The target is an AsnC/Lrp ligand binding domain-containing transcription regulator from unclassified Candidatus Bathyarchaeota.

Target sequence: MAYVLISAEKGREKELLEELRSNADVKEINEVDGIYDIIVRVEADTAKRLNDTVALGIGRCANIKSTSTLTVNEKV

Starting nanobody, numbered sequentially: QVQLQESGGGLVAAGGSLRLSCAASGNTDSIAFIGWYRQAPGKERELVASINTYGGADYADSVKGRFTISRDNAKNTVYLAMASLKPEDTAVYYCAARVWDISGRTYRLNSEYGYWGQGTQVTVSS

The two are predicted to dock like this:
Amino acid sequence: MAYVLISAEKGREKELLEELRSNADVKEINEVDGIYDIIVRVEADTAKRLNDTVALGIGRCANIKSTSTLTVNEKV
Amino acid sequence: QVQLQESGGGLVAAGGSLRLSCAASGNTDSIAFIGWYRQAPGKERELVASINTYGGADYADSVKGRFTISRDNAKNTVYLAMASLKPEDTAVYYCAARVWDISGRTYRLNSEYGYWGQGTQVTVSS
């Protein structure tokens, strides 16, 4: 699994939230304060599918300014 | 809470068509997926089709090419168009919702379909 830290385009946070809620691999969403606006938890069966979900599923969202991905393992 | 109401079931000859409707009410903003399940006599419920809020659909292999799930967001209604019906499609069809559990600024997708309609009977005669 991975956590994706997301900065939304200014004023587009609601639209981004709706896009993320439509992704079946997104299991948890937290709206947060700070340099990031949203933290999502994603789950997939394999590391390849996990990377594809992050890159294609989340990366397709039009309302993202930037992302940072943290994979859950010993070496982040 | 989410309430679901099915309609459109009935008796139809083999090879015929029906369209089921599922009207959602209550906290519809929490809905992530609407699914159609069916349960034939003596069998377990099986997921037949599901649709997300953007229209992405999945189907069981047994109905691919014959059934189509769609949604009308303005009416909060999901449809299951069933074509080329066979006697083995005879079952009670249930609409179900899988929702986000929303607590403040935290959204957790439930692992199960937690809200169910009362079911509508589809009978396909040979």

All structures and outcomes here are computed predictions, and real binding may differ.

## Mutant 1

The binder's Tyr54, in CDR2, rests on the target's helical Glu19 and Ser22. True or false: Tyr54His would boost affinity?

True, predicted affinity rises, making this the baseline. Histidine packs against target Glu18 and Ser22 and adds a hydrogen bond to Ser22, which may explain the gain.

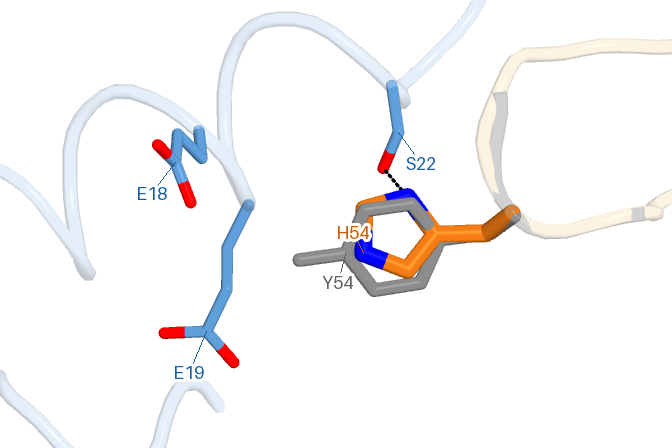
Tyr54His, with the old side chain gray, the new one orange, and target Glu18, Glu19 and Ser22 blue. Throughout, dashed lines are the polar contacts of just the one model drawn; the text counts only contacts that most of the models share.

## Mutant 2

In CDR3, Leu109 packs against target Lys27 and pairs with its backbone. Would Leu109Pro tighten or loosen the grip?

Loosen it greatly, the model predicts, and no reliable pose emerges. Proline lacks an amide hydrogen, so it probably breaks the backbone pairing.

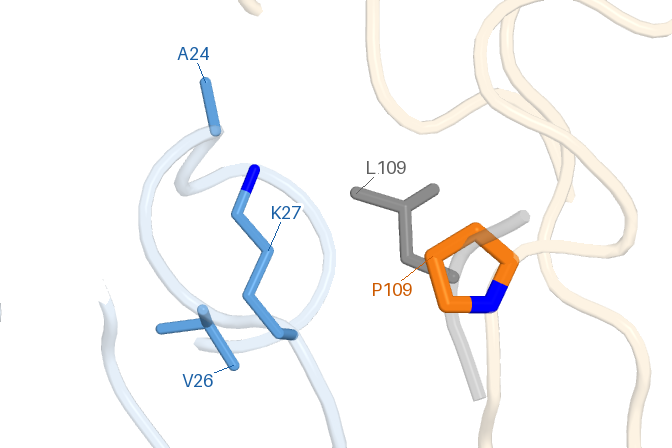
Leu109Pro beside target Ala24, Val26 and Lys27.

## Mutant 3

CDR3's Arg105 contacts target Glu31 and Val32 and forms a salt bridge with Asp33, while the binder's Thr106 hydrogen-bonds to target Asn30. Does Arg105His + Thr106Asn disrupt association?

No, predicted association is about the same, and the baseline stays. His105 keeps the backbone pairing with Glu31, and Asn106 bonds to target Glu28 and Asn30. The lost salt bridge may be dispensable or compensated.

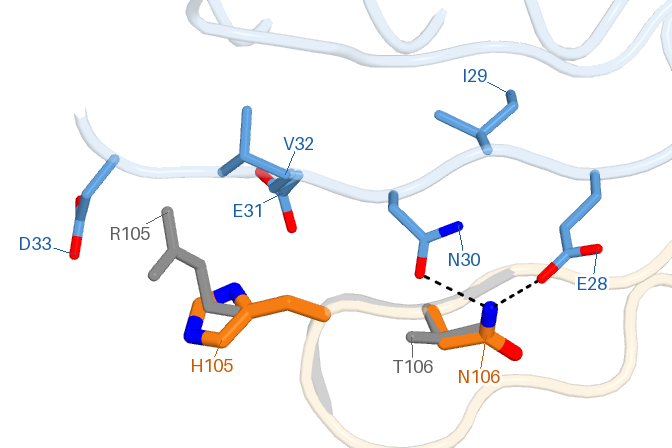
Arg105His + Thr106Asn along target Glu28 to Asp33.

## Mutant 4

Ile102, in CDR3, only grazes target Arg21. Should we expect Ile102Pro to leave binding intact, or change it?

Change it, much for the worse in the prediction, with no dependable pose. Little direct contact is at stake, so proline may distort the loop.

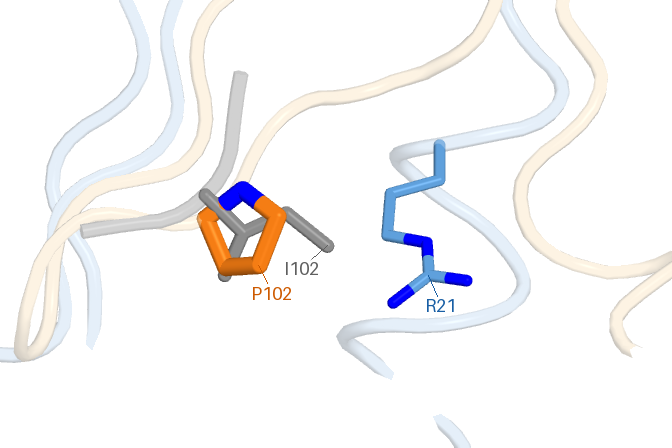
Ile102Pro near target Arg21.

## Mutant 5

CDR1's Asp29 makes a backbone hydrogen bond and a salt bridge with target Arg21, and CDR3's Arg98 lies near the like-charged target Lys27. What follows from Asp29Glu + Arg98Gly?

Decline, and a steep predicted one. Glu29 keeps only the hydrogen bond, and Gly98 makes no lasting contact. The missing salt bridge or a floppier CDR3 could outweigh any relief from repulsion.

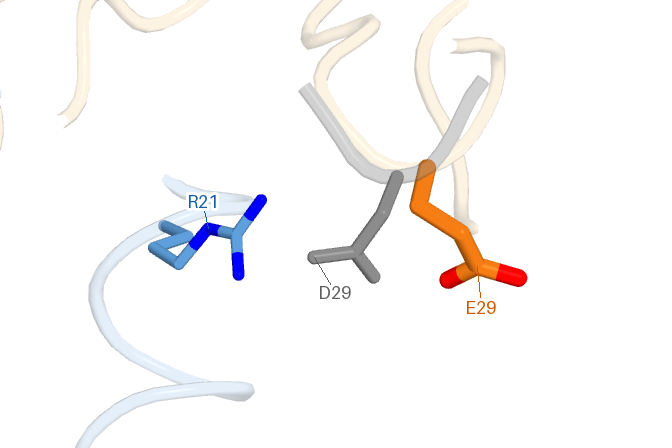
The Asp29Glu change beside target Arg21.

## Mutant 6

CDR2's Asn52 hydrogen-bonds to the backbone of target Ser22. Quick check on Asn52Trp: gain, loss or wash?

A large predicted loss. Tryptophan gives up that bond and settles on target Ala24, which the binder's Phe33 no longer touches. The binder's Tyr107 also loses packing with target Glu31. The ring seems too bulky here.

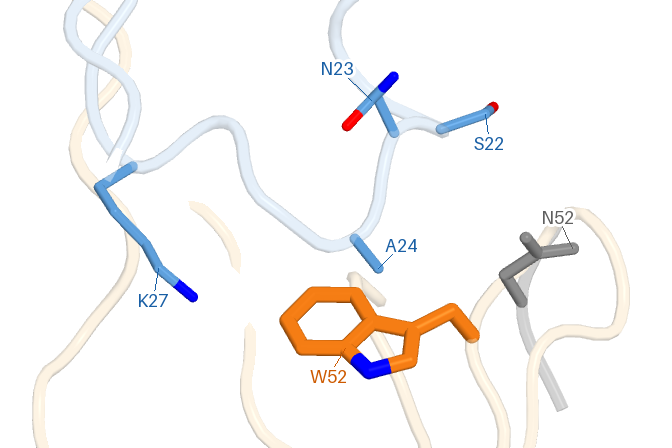
Asn52Trp among target Ser22, Asn23, Ala24 and Lys27.

## Mutant 7

The binder's His54 touches target Glu18 and Ser22, and its Arg105 spans target Glu31 to Asp33. True or false: His54Leu + Arg105His would boost affinity?

True, modelled affinity rises, and both changes join the baseline. Leu54 packs against target Glu19 and Ser22, His105 bonds to Glu31, and the binder's Leu109 now reaches target Ala24. Leucine may suit the helix surface, but neither change is tested alone.

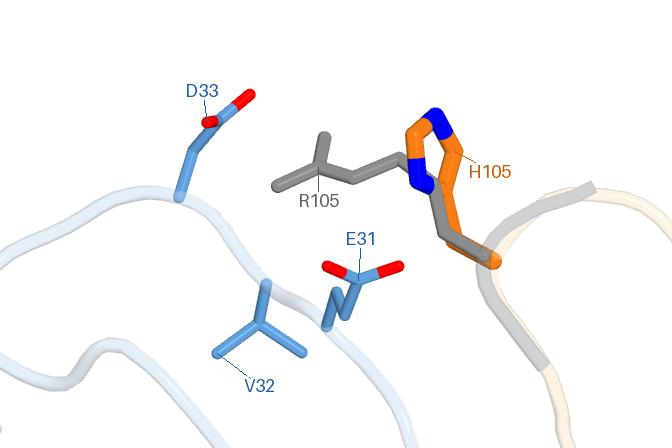
The Arg105His change beside target Glu31, Val32 and Asp33.

## Mutant 8

The binder's Ile102 lies at the fringe of target Arg21. Would Ile102Phe tighten or loosen the grip?

Loosen it sharply, by prediction. The ring does pack against Arg21, but the binder's His105 loses a hydrogen bond to target Glu31, and its Tyr107 leaves target Leu17. The added bulk may displace the loop.

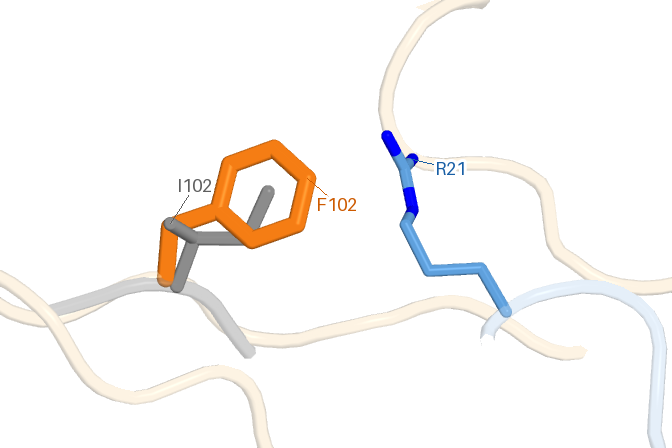
Ile102Phe beside target Arg21.

## Mutant 9

The binder's Asn52 bonds to target Ser22, and its Leu54 covers target Glu19 and Ser22. Does Asn52Val + Leu54Tyr disrupt association?

Yes, severely in the model. Val52 cannot make the side-chain hydrogen bond, and Tyr54 merely brushes target Gly57, suggesting a shifted pose. The starting design accommodates Tyr54, which casts suspicion on valine without proving it responsible.

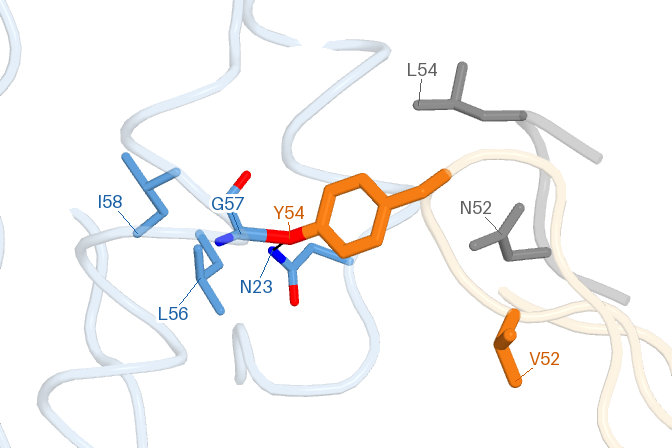
Asn52Val + Leu54Tyr, with the old binder laid onto the new pose, near target Asn23, Leu56, Gly57 and Ile58.

## Mutant 10

CDR3's Tyr107 packs against target Leu17, Arg21, Ile29 and Glu31, and pairs with Ile29's backbone. Should we expect Tyr107Leu to leave binding intact?

No, predicted binding worsens. Leucine keeps the pairing but packs only against Arg21, and the binder's His105 loses some hold on Glu31. A broad ring probably fills this space between helix and strand better.

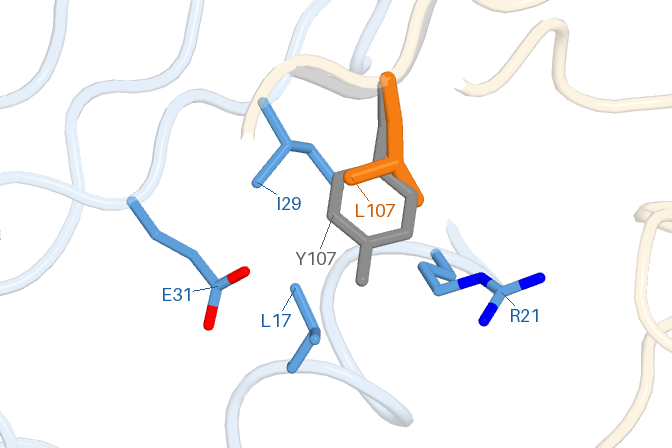
Tyr107Leu among target Leu17, Arg21, Ile29 and Glu31.

## Mutant 11

The binder's Asn52 both packs against target Ser22 and bonds to its backbone. What verdict describes the effect of Asn52Thr?

Decline, as computed. Threonine hardly reaches Ser22, and the binder's Tyr107 and Leu109 each lose some packing. Though polar, threonine appears too short to make the bond.

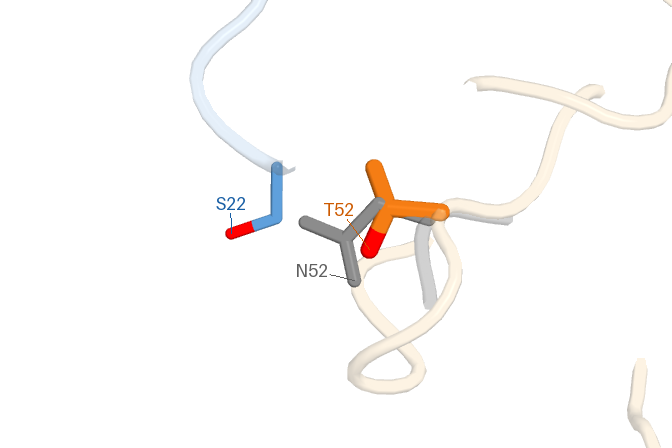
Asn52Thr beside target Ser22.

## Mutant 12

CDR2's Thr53 makes only faint contact with target Glu18 and Ser22. Is Thr53Tyr a gain, a loss or a wash?

A predicted loss. Tyrosine packs against Glu18, while the binder's Tyr107 loses packing with target Glu31. These contacts do not clearly explain the result.

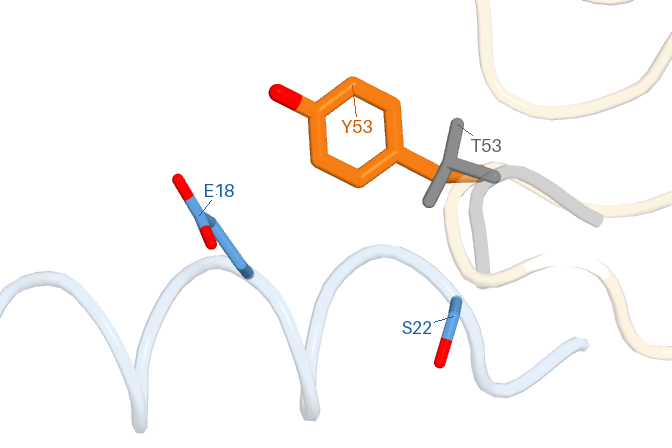
Thr53Tyr near target Glu18 and Ser22.

## Mutant 13

The binder's Leu54 lies against target Glu19 and Ser22. True or false: Leu54Asn would boost affinity?

False, predicted affinity falls. Asparagine hydrogen-bonds to Ser22 but leaves Glu19, and the binder's Leu109 slips off target Ala24. Histidine also made such a bond while touching Glu18, so covering the helix may matter more than the bond alone.

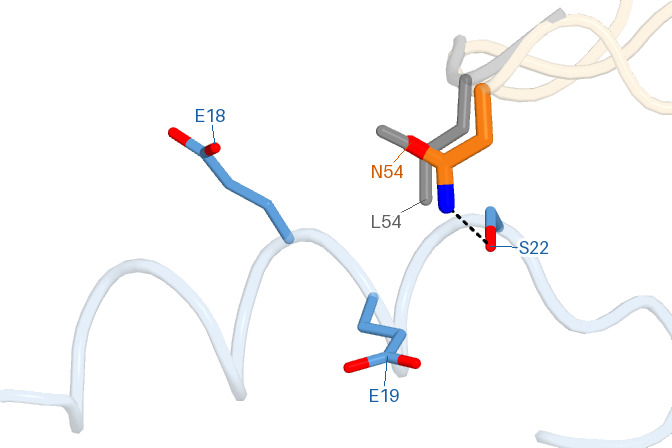
Leu54Asn beside target Glu18, Glu19 and Ser22.

## Mutant 14

CDR3's Arg108 packs against target Glu28 and forms a salt bridge with it. Would Arg108Gln tighten or loosen the grip?

Likely neither, according to the model, so the baseline keeps arginine. Glutamine preserves the packing without the charge, suggesting that this salt bridge adds little.

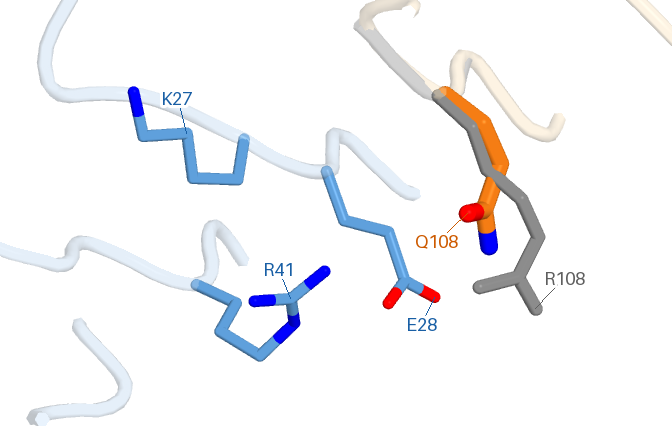
Arg108Gln near target Lys27, Glu28 and Arg41.

## Mutant 15

The binder's Asn52 holds target Ser22, and its Tyr107 spans target Leu17, Arg21, Ile29 and Glu31. Does Asn52Gln + Tyr107Glu disrupt association?

Yes, the predicted disruption is large. Gln52 retains the bond to Ser22, and Glu107 forms a salt bridge with Arg21, but the ring's packing disappears. The binder's Asp29, Leu54 and His105 also lose contacts. Removing the ring is a plausible cause, though glutamine may contribute.

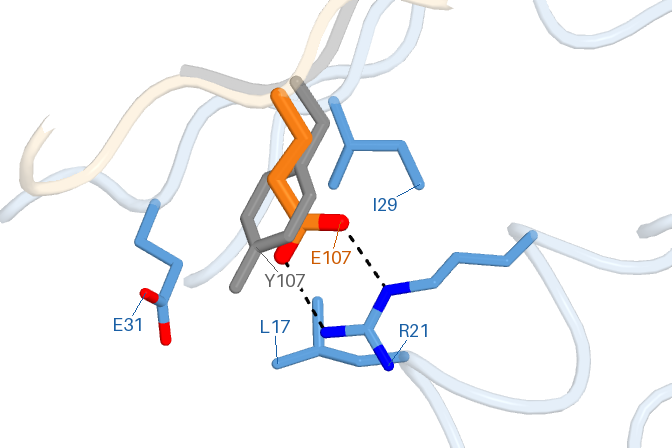
The Tyr107Glu change among target Leu17, Arg21, Ile29 and Glu31.

## Mutant 16

CDR1's Phe33 rests on target Ser22 and Ala24. Should we expect Phe33Asp to leave binding intact, or change it?

Change it for the worse, the model suggests. Aspartate finds no stable partner, and the binder's Tyr107 and Leu109 lose some packing. A short, charged side chain seems a poor cover for Ala24.

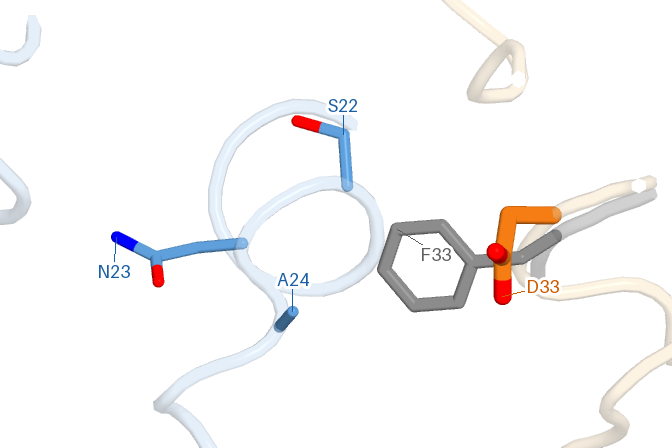
Phe33Asp near target Ser22, Asn23 and Ala24.

## Mutant 17

CDR3's Trp100 bonds to target Arg21's backbone and packs against Arg21, Val26, Lys27 and Ile29, while the binder's Phe33 covers target Ser22 and Ala24. What follows from Phe33Val + Trp100Lys?

Decline, predicted to be drastic, with no credible pose. Both rings are gone, and lysine would bring positive charge near Arg21 and Lys27. Either change could be responsible.

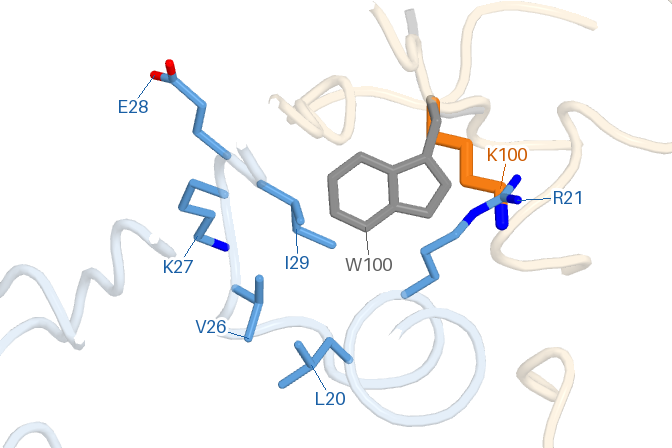
The Trp100Lys change, laid onto the earlier design's pose, near target Leu20, Arg21 and Val26 to Ile29.

## Mutant 18

The binder's Phe33 still sits against target Ser22 and Ala24. Quick check on Phe33Leu: gain, loss or wash?

A heavy predicted loss. Leucine makes no persistent contact, and the binder's Asn52 loses its hold on Ser22. Hydrophobicity alone seems insufficient, and the ring may also support Asn52.

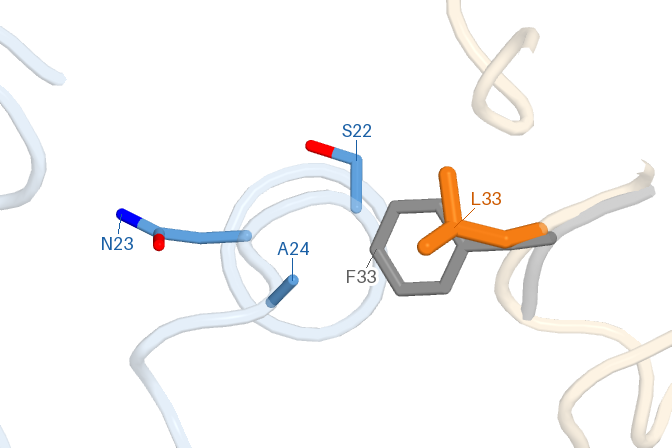
Phe33Leu near target Ser22, Asn23 and Ala24.

## Mutant 19

The binder's Thr53 scarcely touches target Glu18 and Ser22. True or false: Thr53Arg would boost affinity?

True, predicted affinity rises, and this becomes the baseline. Arginine forms a salt bridge with Glu18 and packs against target Arg21 despite their like charges. The binder's Asp29 regains its salt bridge with Arg21, while its Trp100 leaves target Lys27. Charge pairing probably supplies what tyrosine could not.

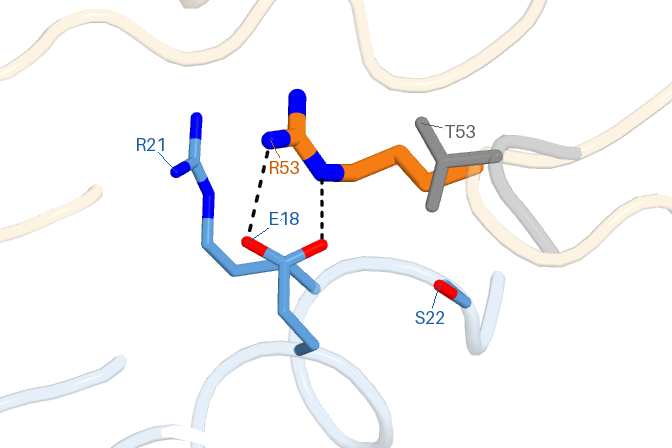
Thr53Arg beside target Glu18, Arg21 and Ser22.

## What the target wants

The best design carries Thr53Arg + Tyr54Leu + Arg105His. It has a confidently modelled interface and is predicted to bind far better than the start.

Final sequence: QVQLQESGGGLVAAGGSLRLSCAASGNTDSIAFIGWYRQAPGKERELVASINRLGGADYADSVKGRFTISRDNAKNTVYLAMASLKPEDTAVYYCAARVWDISGHTYRLNSEYGYWGQGTQVTVSS

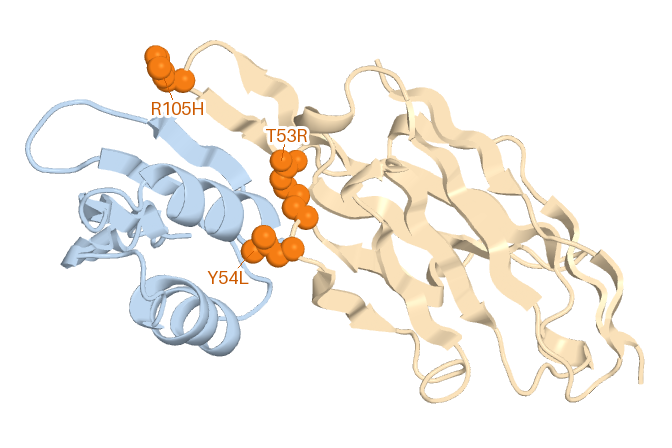
The final complex, with the target pale blue, the binder pale orange and side chains that differ from the start as orange spheres.

The predictions favor a binder that grips the target's Leu17 to Ser22 helix while CDR3 pairs with the backbone of its Lys27 to Glu31 strand. On the binder, that means aromatic rings at Phe33 and Tyr107, and probably Trp100, which is only replaced alongside another change. CDR2 does best with Asn52 bonding to the backbone of target Ser22, Arg53 pairing with target Glu18, and Leu54 covering the helix. Asp29 and Arg98 are safest kept, while the positive charges at 105 and 108 appear optional.

The predictions disfavor proline at binder positions 102 and 109, aromatic bulk at 52, 53 and 102, a shorter side chain at 52, asparagine at 54, and smaller replacements for the rings at 33 and 107.